# Mutating a minibinder against a thioredoxin family protein

The target is a thioredoxin family protein from Terriglobales.

Target sequence: MKHLSTFASLALALTLTAIPTFRAQAQAPGRRHIYSETANPVADVNAAIAKAKAEHKRVLIDAGGDWCGDCQVLDIYFRQQPNEALLDKNFVVVHIYTDSELGVNKAAAAKYGIPINKGVPALSVLDGNGKIIHSQQTGEFNDMRHMDSPSVTEFLNHWKG

Starting binder sequence: MTKEERLEILKEKLAKLNPNIEFAEDVEDYFVFSYLTEDGEEYEFEIYLVNSNIDDDVRFAKIIIADIEANQ

This is the structural model for those sequences.
Amino acid sequence: MKHLSTFASLALALTLTAIPTFRAQAQAPGRRHIYSETANPVADVNAAIAKAKAEHKRVLIDAGGDWCGDCQVLDIYFRQQPNEALLDKNFVVVHIYTDSELGVNKAAAAKYGIPINKGVPALSVLDGNGKIIHSQQTGEFNDMRHMDSPSVTEFLNHWKG
Amino acid sequence: MTKEERLEILKEKLAKLNPNIEFAEDVEDYFVFSYLTEDGEEYEFEIYLVNSNIDDDVRFAKIIIADIEANQ
């Protein structure tokens, strides 16, 4: 028996238009999501106190909002060295949301020594038992766009314990 | 100063800060700018109008661009 040869002649005139060599895709907006608008701030702080006690750390509370330019800058500086390493080693960071009118979570923030109506970002430091060690009273961070990363480093070194 | 006048001043100042910054969009509560990195990637960032003046806006842009470049 002779082998049957099957020839499929594929004459495909494919116009290979190369896909565009690139599209510069815009990345996500430069606004980071730092503060949860739906989180329970008291529950979050209580969980952070328990974690700080277990890990021999302090609680660093940061009250603000994603809408806040100074809050965005503070977060940038927190992610820079040596600040990121100091935070990871010495603190449990908690973010408390407030709105641009500084009304949302005002009472919860005040419970932990943060009078948010004096400006944001507003910081407080608690020990592992939930005792307020430091609270922002002079607006140290409400003008972060005019400050630098070493100023944050100095604060973290001072309050790390 | 009107929002439009603020934007024109800000565009001029940001172009002087870095020629790879371009205005993208006017949104009610903020401006959107784009930044083309030295590696050719494009990012957008938002400049919020709340509690901010033009000097604050320029300083914010400088900080954001430095952060984008550091995390390339």
């Amino acid at each position: 028996m002779k082998h049957l040869s099957t020839f499929a002649s594929l004459a495909l005139a494919l116009t290979l238009t190369a896909i565009p060599t690139f599209r510069a895709q815009a990345q996500a907006p430069g606004r980071r999501h730092i503060y949860s608008e739906t989180a329970n701030p008291v529950a979050d702080v209580n969980a952070a106190i328990a974690k700080a006690k277990a890990e021999h750390k302090r609680v660093l509370i940061d009250a603000g909002g994603d809408w806040c330019g100074d809050c965005q800058v503070l977060d940038i500086y927190f992610r820079q060295q040596p600040n990121e390493a100091l935070l990871d080693k010495n603190f449990v960071v908690v973010h408390i949301y407030t709105d641009s009118e500084l009304g949302v979570n005002k009472a919860a923030a005040a419970k932990y020594g943060i009078p948010i109506n004096k400006g944001v970002p507003a910081l407080s430091v608690l020990d592992g038992n939930g005792k307020i060690i430091h609270s922002q009273q002079t607006g140290e961070f409400n003008d972060m766009r005019h400050m630098d990363s070493p100023s944050v480093t100095e604060f973290l070194n001072h309050w790390k314990g | 100063m009107t929002k439009e006048e603020r934007l024109e001043i800000l565009k001029e100042k940001l172009a002087k800060l870095n020629p790879n910054i371009e205005f993208a969009e006017d949104v009610e509560d903020y401006f959107v700018f784009s930044y083309l990195t030295e590696d050719g990637e494009e990012y957008e960032f938002e400049i919020y109008l709340v509690n901010s003046n033009i000097d604050d806006d320029v300083r914010f842009a400088k900080i954001i661009i430095a952060d984008i470049e550091a995390n390339q």

All structures and binding outcomes here are computed predictions, not measurements.

## 1. What does Y43H + R59N do to the starting binder?

Predicted binding is much stronger. In the binder's third strand, Tyr43 rests on target Gln27, whereas His43 rests on Pro29. In the second helix, Asn59 keeps the old arginine's hydrogen bond to target His146 and adds packing against Arg145. A neutral side chain may suit that positive neighbor better, though either mutation could explain the gain. Both are carried forward.

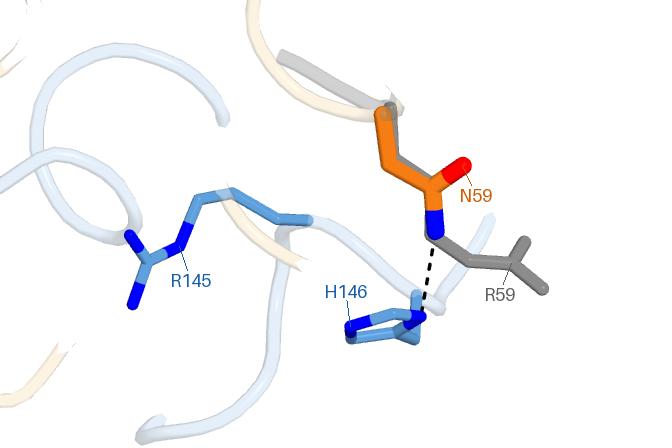
R59N beside target Arg145 and His146, with the old side chain gray, the new one orange and target residues blue. The close-ups each come from a single predicted structure, whose polar contacts are dashed; some don't hold up in repeat predictions, and the text doesn't count them.

## 2. How does E46D affect the third strand?

It is predicted to improve binding and joins the best design so far. Like the glutamate, Asp46 packs against target Arg31 and forms a salt bridge with it, while binder Tyr48 loses contact with that arginine. The shorter acid may hold the charge pair with less flexibility, but the contacts alone do not explain the gain.

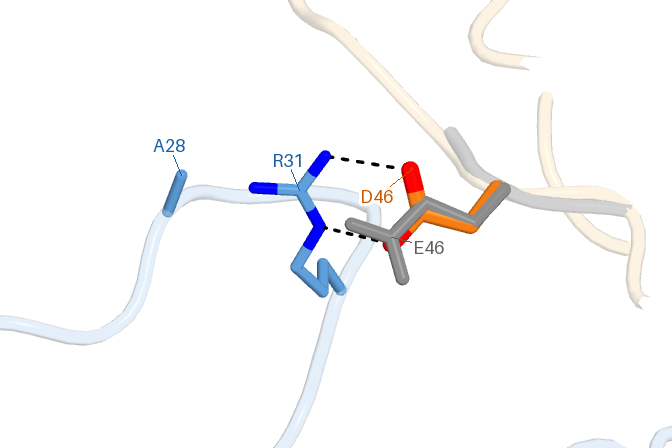
E46D with target Ala28 and Arg31.

## 3. What happens with F60Q in the second helix?

Predicted binding is much weaker, and the mutation is dropped. Binder Phe60 lies against target Gly69, Gln72, Val73 and Arg145; with glutamine, the binder has no reliably modelled position. A flexible, polar side chain probably cannot replace the ring's broad nonpolar face.

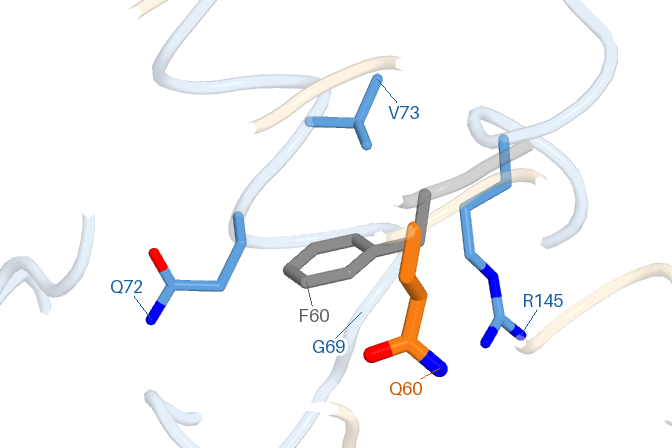
F60Q laid onto the earlier design's pose, with target Gly69, Gln72, Val73 and Arg145.

## 4. How does E44D + F60W fare?

The pair is predicted to impair binding greatly and is discarded. In the third strand, Asp44 makes a backbone hydrogen bond to target Gly30, which Glu44 only grazes. Binder Trp60 reaches target Ile76 but leaves Gly69, and binder Asn59 stops packing on His146. The larger ring may fit poorly, though its effect is not isolated.

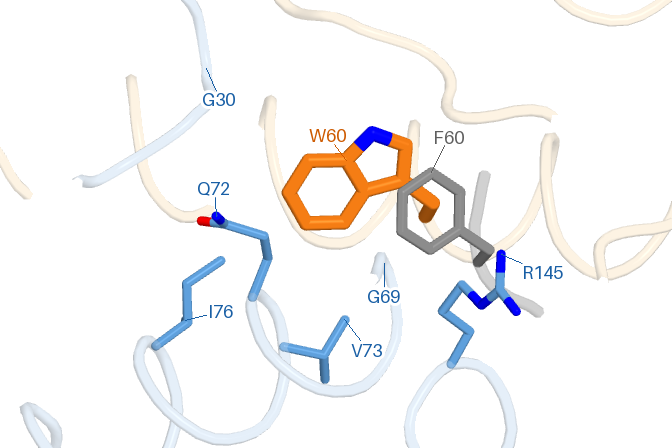
F60W with target Gly30, Gly69, Gln72, Val73, Ile76 and Arg145.

## 5. What comes of F45T + D67F?

Predicted binding is far weaker, so neither stays. In the best design so far, strand residue Phe45 touches target Gly30, while helix residue Asp67 packs on target Ile76 and pairs with Arg79. The variant gives up both that strand ring and that charge, and its placement on the target is too uncertain to read new contacts.

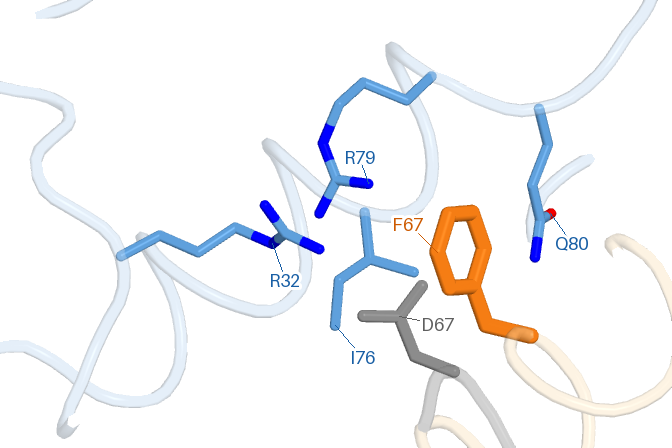
D67F with target Arg32, Ile76, Arg79 and Gln80.

## 6. What is the effect of I65V?

Predicted binding is essentially unchanged, and Ile65 stays. Neither side chain at this position in the binder's second helix touches the target consistently, which probably explains why removing a methyl group matters so little.

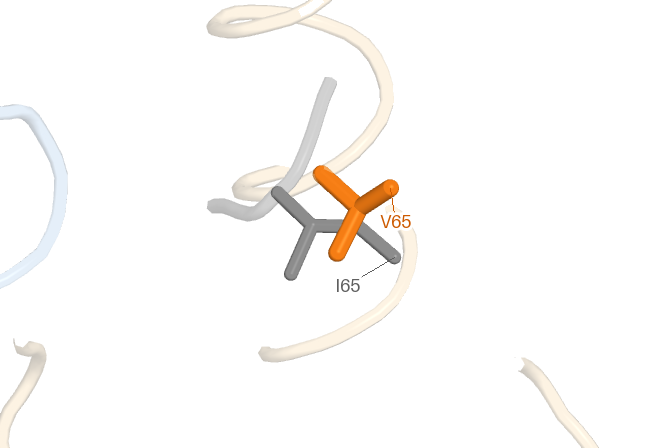
I65V, with no target residue close enough to draw.

## 7. What does N59Q + F60M do in the helix?

This round is predicted to impair binding and is set aside. Binder Gln59 packs on target Arg145 and His146 but lacks asparagine's hydrogen bond to the latter. Met60 touches the same target residues as phenylalanine, and binder Tyr48 gains contact with Gln72. The missing bond or the loss of a rigid ring could be responsible.

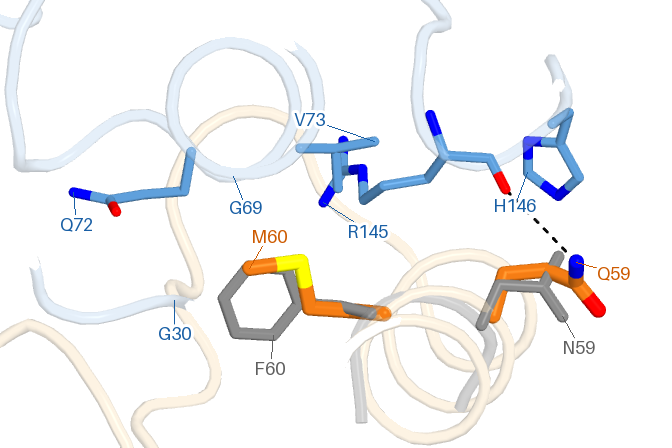
N59Q + F60M with target Gly30, Gly69, Gln72, Val73, Arg145 and His146.

## 8. How does the helix respond to D56A + I64V?

Predicted binding is stronger, and both mutations enter the best design so far. Binder Ala56 still packs on target Arg145, giving up aspartate's salt bridge there and its hydrogen bond to His146, but also removing a negative charge near target Asp143. Binder Asp55 now bonds to His146, while Asn59 packs against it less. Val64 rests on target Pro29, where isoleucine touched Gly30. Reduced repulsion or a better fit may account for the gain.

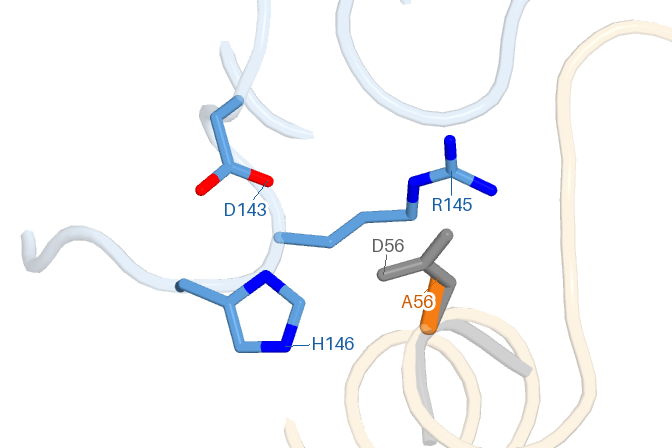
D56A with target Asp143, Arg145 and His146.

## 9. What follows from Y48L + F60Q?

The combination is predicted to impair binding severely and is not kept. Strand residue Leu48 retains tyrosine's contact with target Trp67 and adds Cys68, but binder Gln60 loses Gly30, Gln72 and Val73. The binder shifts, breaking its Glu44 salt bridge to target Arg31. Round 3 suggests that F60Q alone could explain the loss.

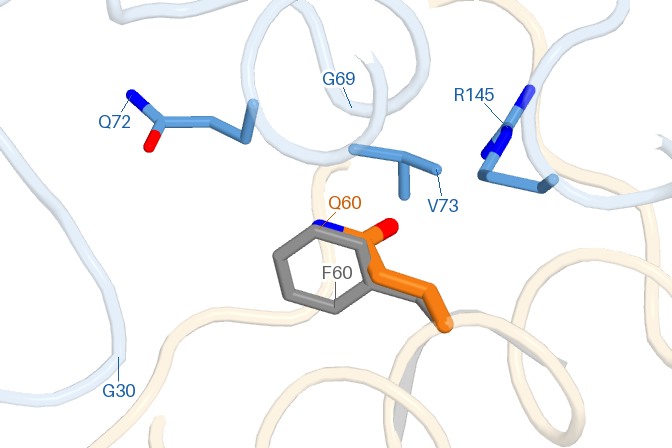
F60Q with target Gly30, Gly69, Gln72, Val73 and Arg145.

## 10. What does N59R + V64L bring?

Predicted binding is weaker, and both helix mutations are dropped. Binder Arg59 keeps the hydrogen bond to target His146 but returns a positive charge beside Arg145. Leu64 extends beyond target Pro29 to Gly30 and Ile76, while binder Asp46 loses its backbone bond to Gly30 and Phe60 leaves Gly69. The extra bulk may displace neighboring contacts.

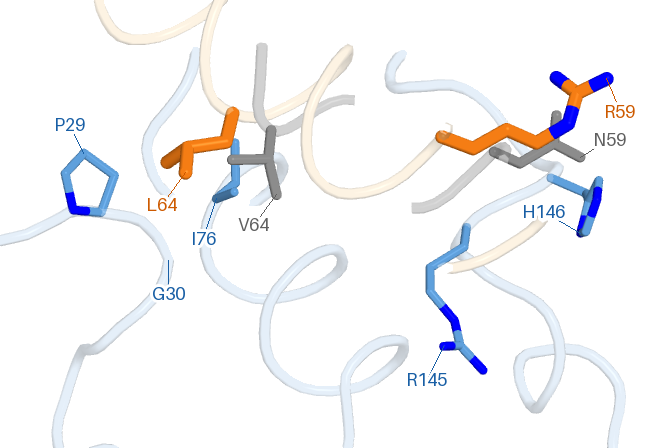
N59R + V64L with target Pro29, Gly30, Ile76, Arg145 and His146.

## 11. How does F45Y + D46N play out in the strand?

Much weaker binding is predicted, so the pair is discarded. Binder Tyr45 touches target Pro29 as well as Gly30. Neutral Asn46 hydrogen-bonds to target Arg31 but loses the salt bridge and the backbone bond to Gly30. Binder Phe60 also leaves Gly30 and Gly69, despite new contacts from loop residue Asn51. The lost charge is a plausible cause, though the tyrosine may contribute.

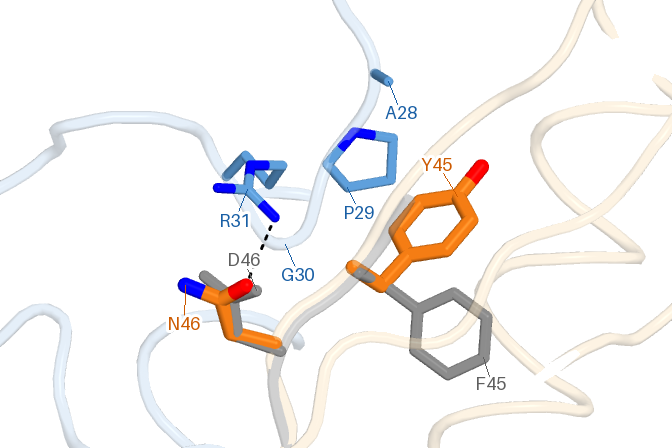
F45Y + D46N with target Ala28, Pro29, Gly30 and Arg31.

## 12. What happens with I63L + D67E?

These helix mutations are predicted to impair binding greatly, and neither is retained. Binder Ile63 packs on target Val73, Ile76, Tyr77 and Arg145; leucine misses Ile76. Binder Glu67 preserves aspartate's contacts with target Ile76 and Gln80 and adds Pro29. Side-chain shape may matter here, but such modest contact changes do not fully explain the loss.

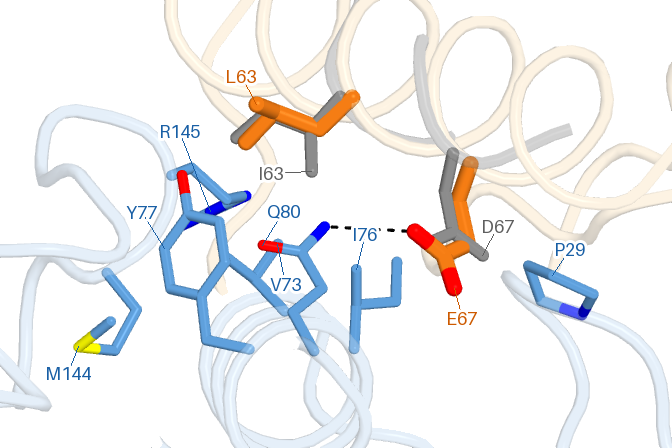
I63L + D67E with target Pro29, Val73, Ile76, Tyr77, Gln80, Met144 and Arg145.

## 13. What is the result of V32W + F60H?

Predicted binding is far weaker, and the best design so far stands. In the binder's second strand, Val32 brushes target Arg31, while tryptophan makes no lasting contact. Binder His60 loses target Gly30 and Gln72, and the binder shifts, separating its Glu44 from Arg31. A smaller, more polar ring may cover this patch less well.

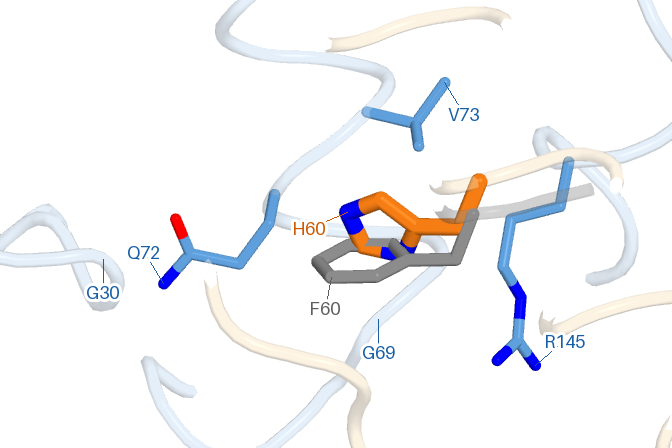
F60H with target Gly30, Gly69, Gln72, Val73 and Arg145.

## 14. How does D55V + V64L affect the helix?

It is predicted to impair binding and is left behind. Binder Val55 cannot make aspartate's hydrogen bond to target His146. Leu64 again reaches target Gly30, and binder Phe60 again leaves Gly69, while Ile68 loses Pro29. The repetition suggests crowding by leucine, although it is never tested alone.

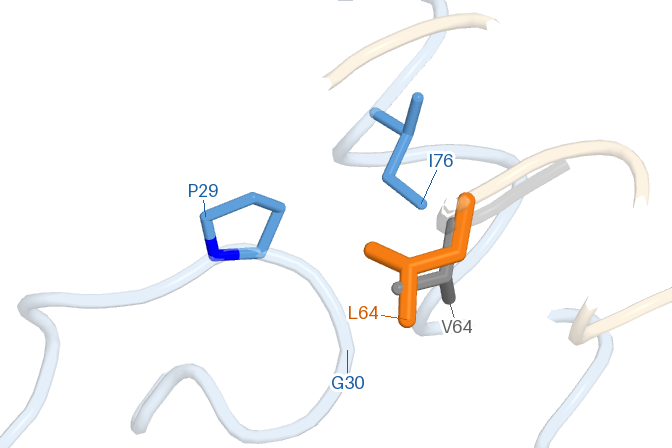
V64L with target Pro29, Gly30 and Ile76.

## 15. What does F60Y + I63P do?

Predicted binding becomes much weaker, and neither mutation is adopted. Binder Tyr60 hydrogen-bonds to the backbone of target Gly30 but loses Gln72. Pro63 gives up target Ile76 and Arg145, and binder Asp46 loses its backbone bond. Proline lacks the amide hydrogen a helix needs, so it may also distort the binder.

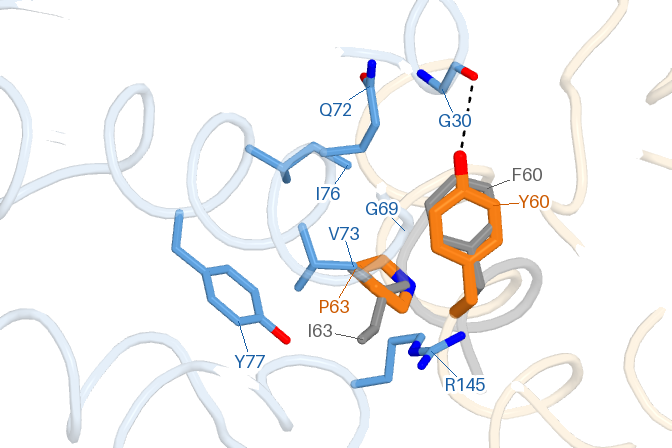
F60Y + I63P with target Gly30, Gly69, Gln72, Val73, Ile76, Tyr77 and Arg145.

## 16. What comes of F45L + S52Y?

The pair is predicted to impair binding heavily and is dropped. Strand residue Leu45 loses phenylalanine's contact with target Gly30, and loop residue Tyr52 loses serine's hydrogen bond to target Arg145. The binder shifts, and its strand loosens from Gly30 and Arg31. Either lost contact may help position it.

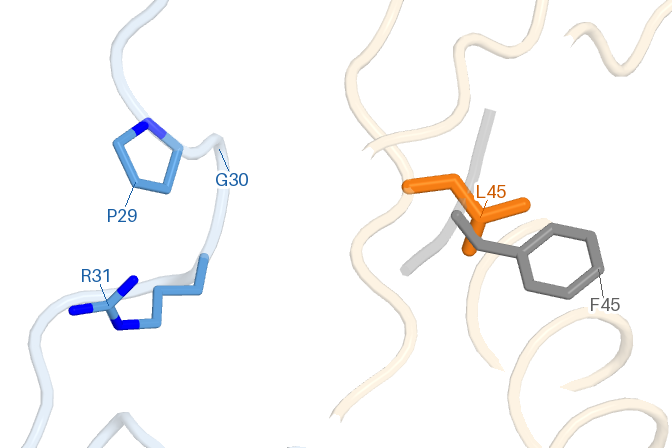
F45L with target Pro29, Gly30 and Arg31.

## What does this target want from a binder?

The best design overall comes from round 8 and carries Y43H + E46D + D56A + R59N + I64V. Its interface is confidently modelled, and predicted binding is much stronger than at the start.

Final binder sequence: MTKEERLEILKEKLAKLNPNIEFAEDVEDYFVFSYLTEDGEEHEFDIYLVNSNIDADVNFAKIVIADIEANQ

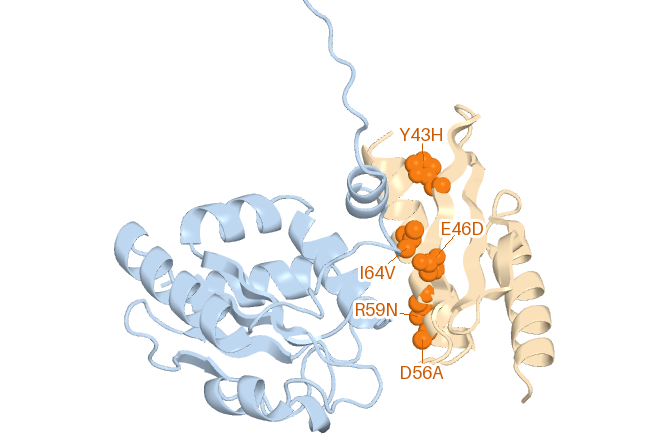
The final complex, with the target pale blue, the binder pale orange and side chains that differ from the start as orange spheres.

The predictions favor a nonpolar center on the binder's second helix, with Phe60 and Ile63 covering the target around Val73 and Arg145, and compact Val64 against Pro29. On the third strand, they favor the acids Glu44 and Asp46 facing target Arg31, Phe45 against Gly30 and Tyr48 against Trp67.

Near target Arg145 and His146, the predictions favor short hydrogen-bonding side chains at binder positions 52, 55 and 59, with small, uncharged Ala56 near target Asp143. Binder Asp67 supplies a polar contact to target Gln80.

They argue against replacing Phe60 or Phe45, removing the charge at 46, lengthening 59, enlarging 64 or putting proline in the helix. Apart from F60Q, these cautions rest on paired mutations, so each residue's share remains uncertain.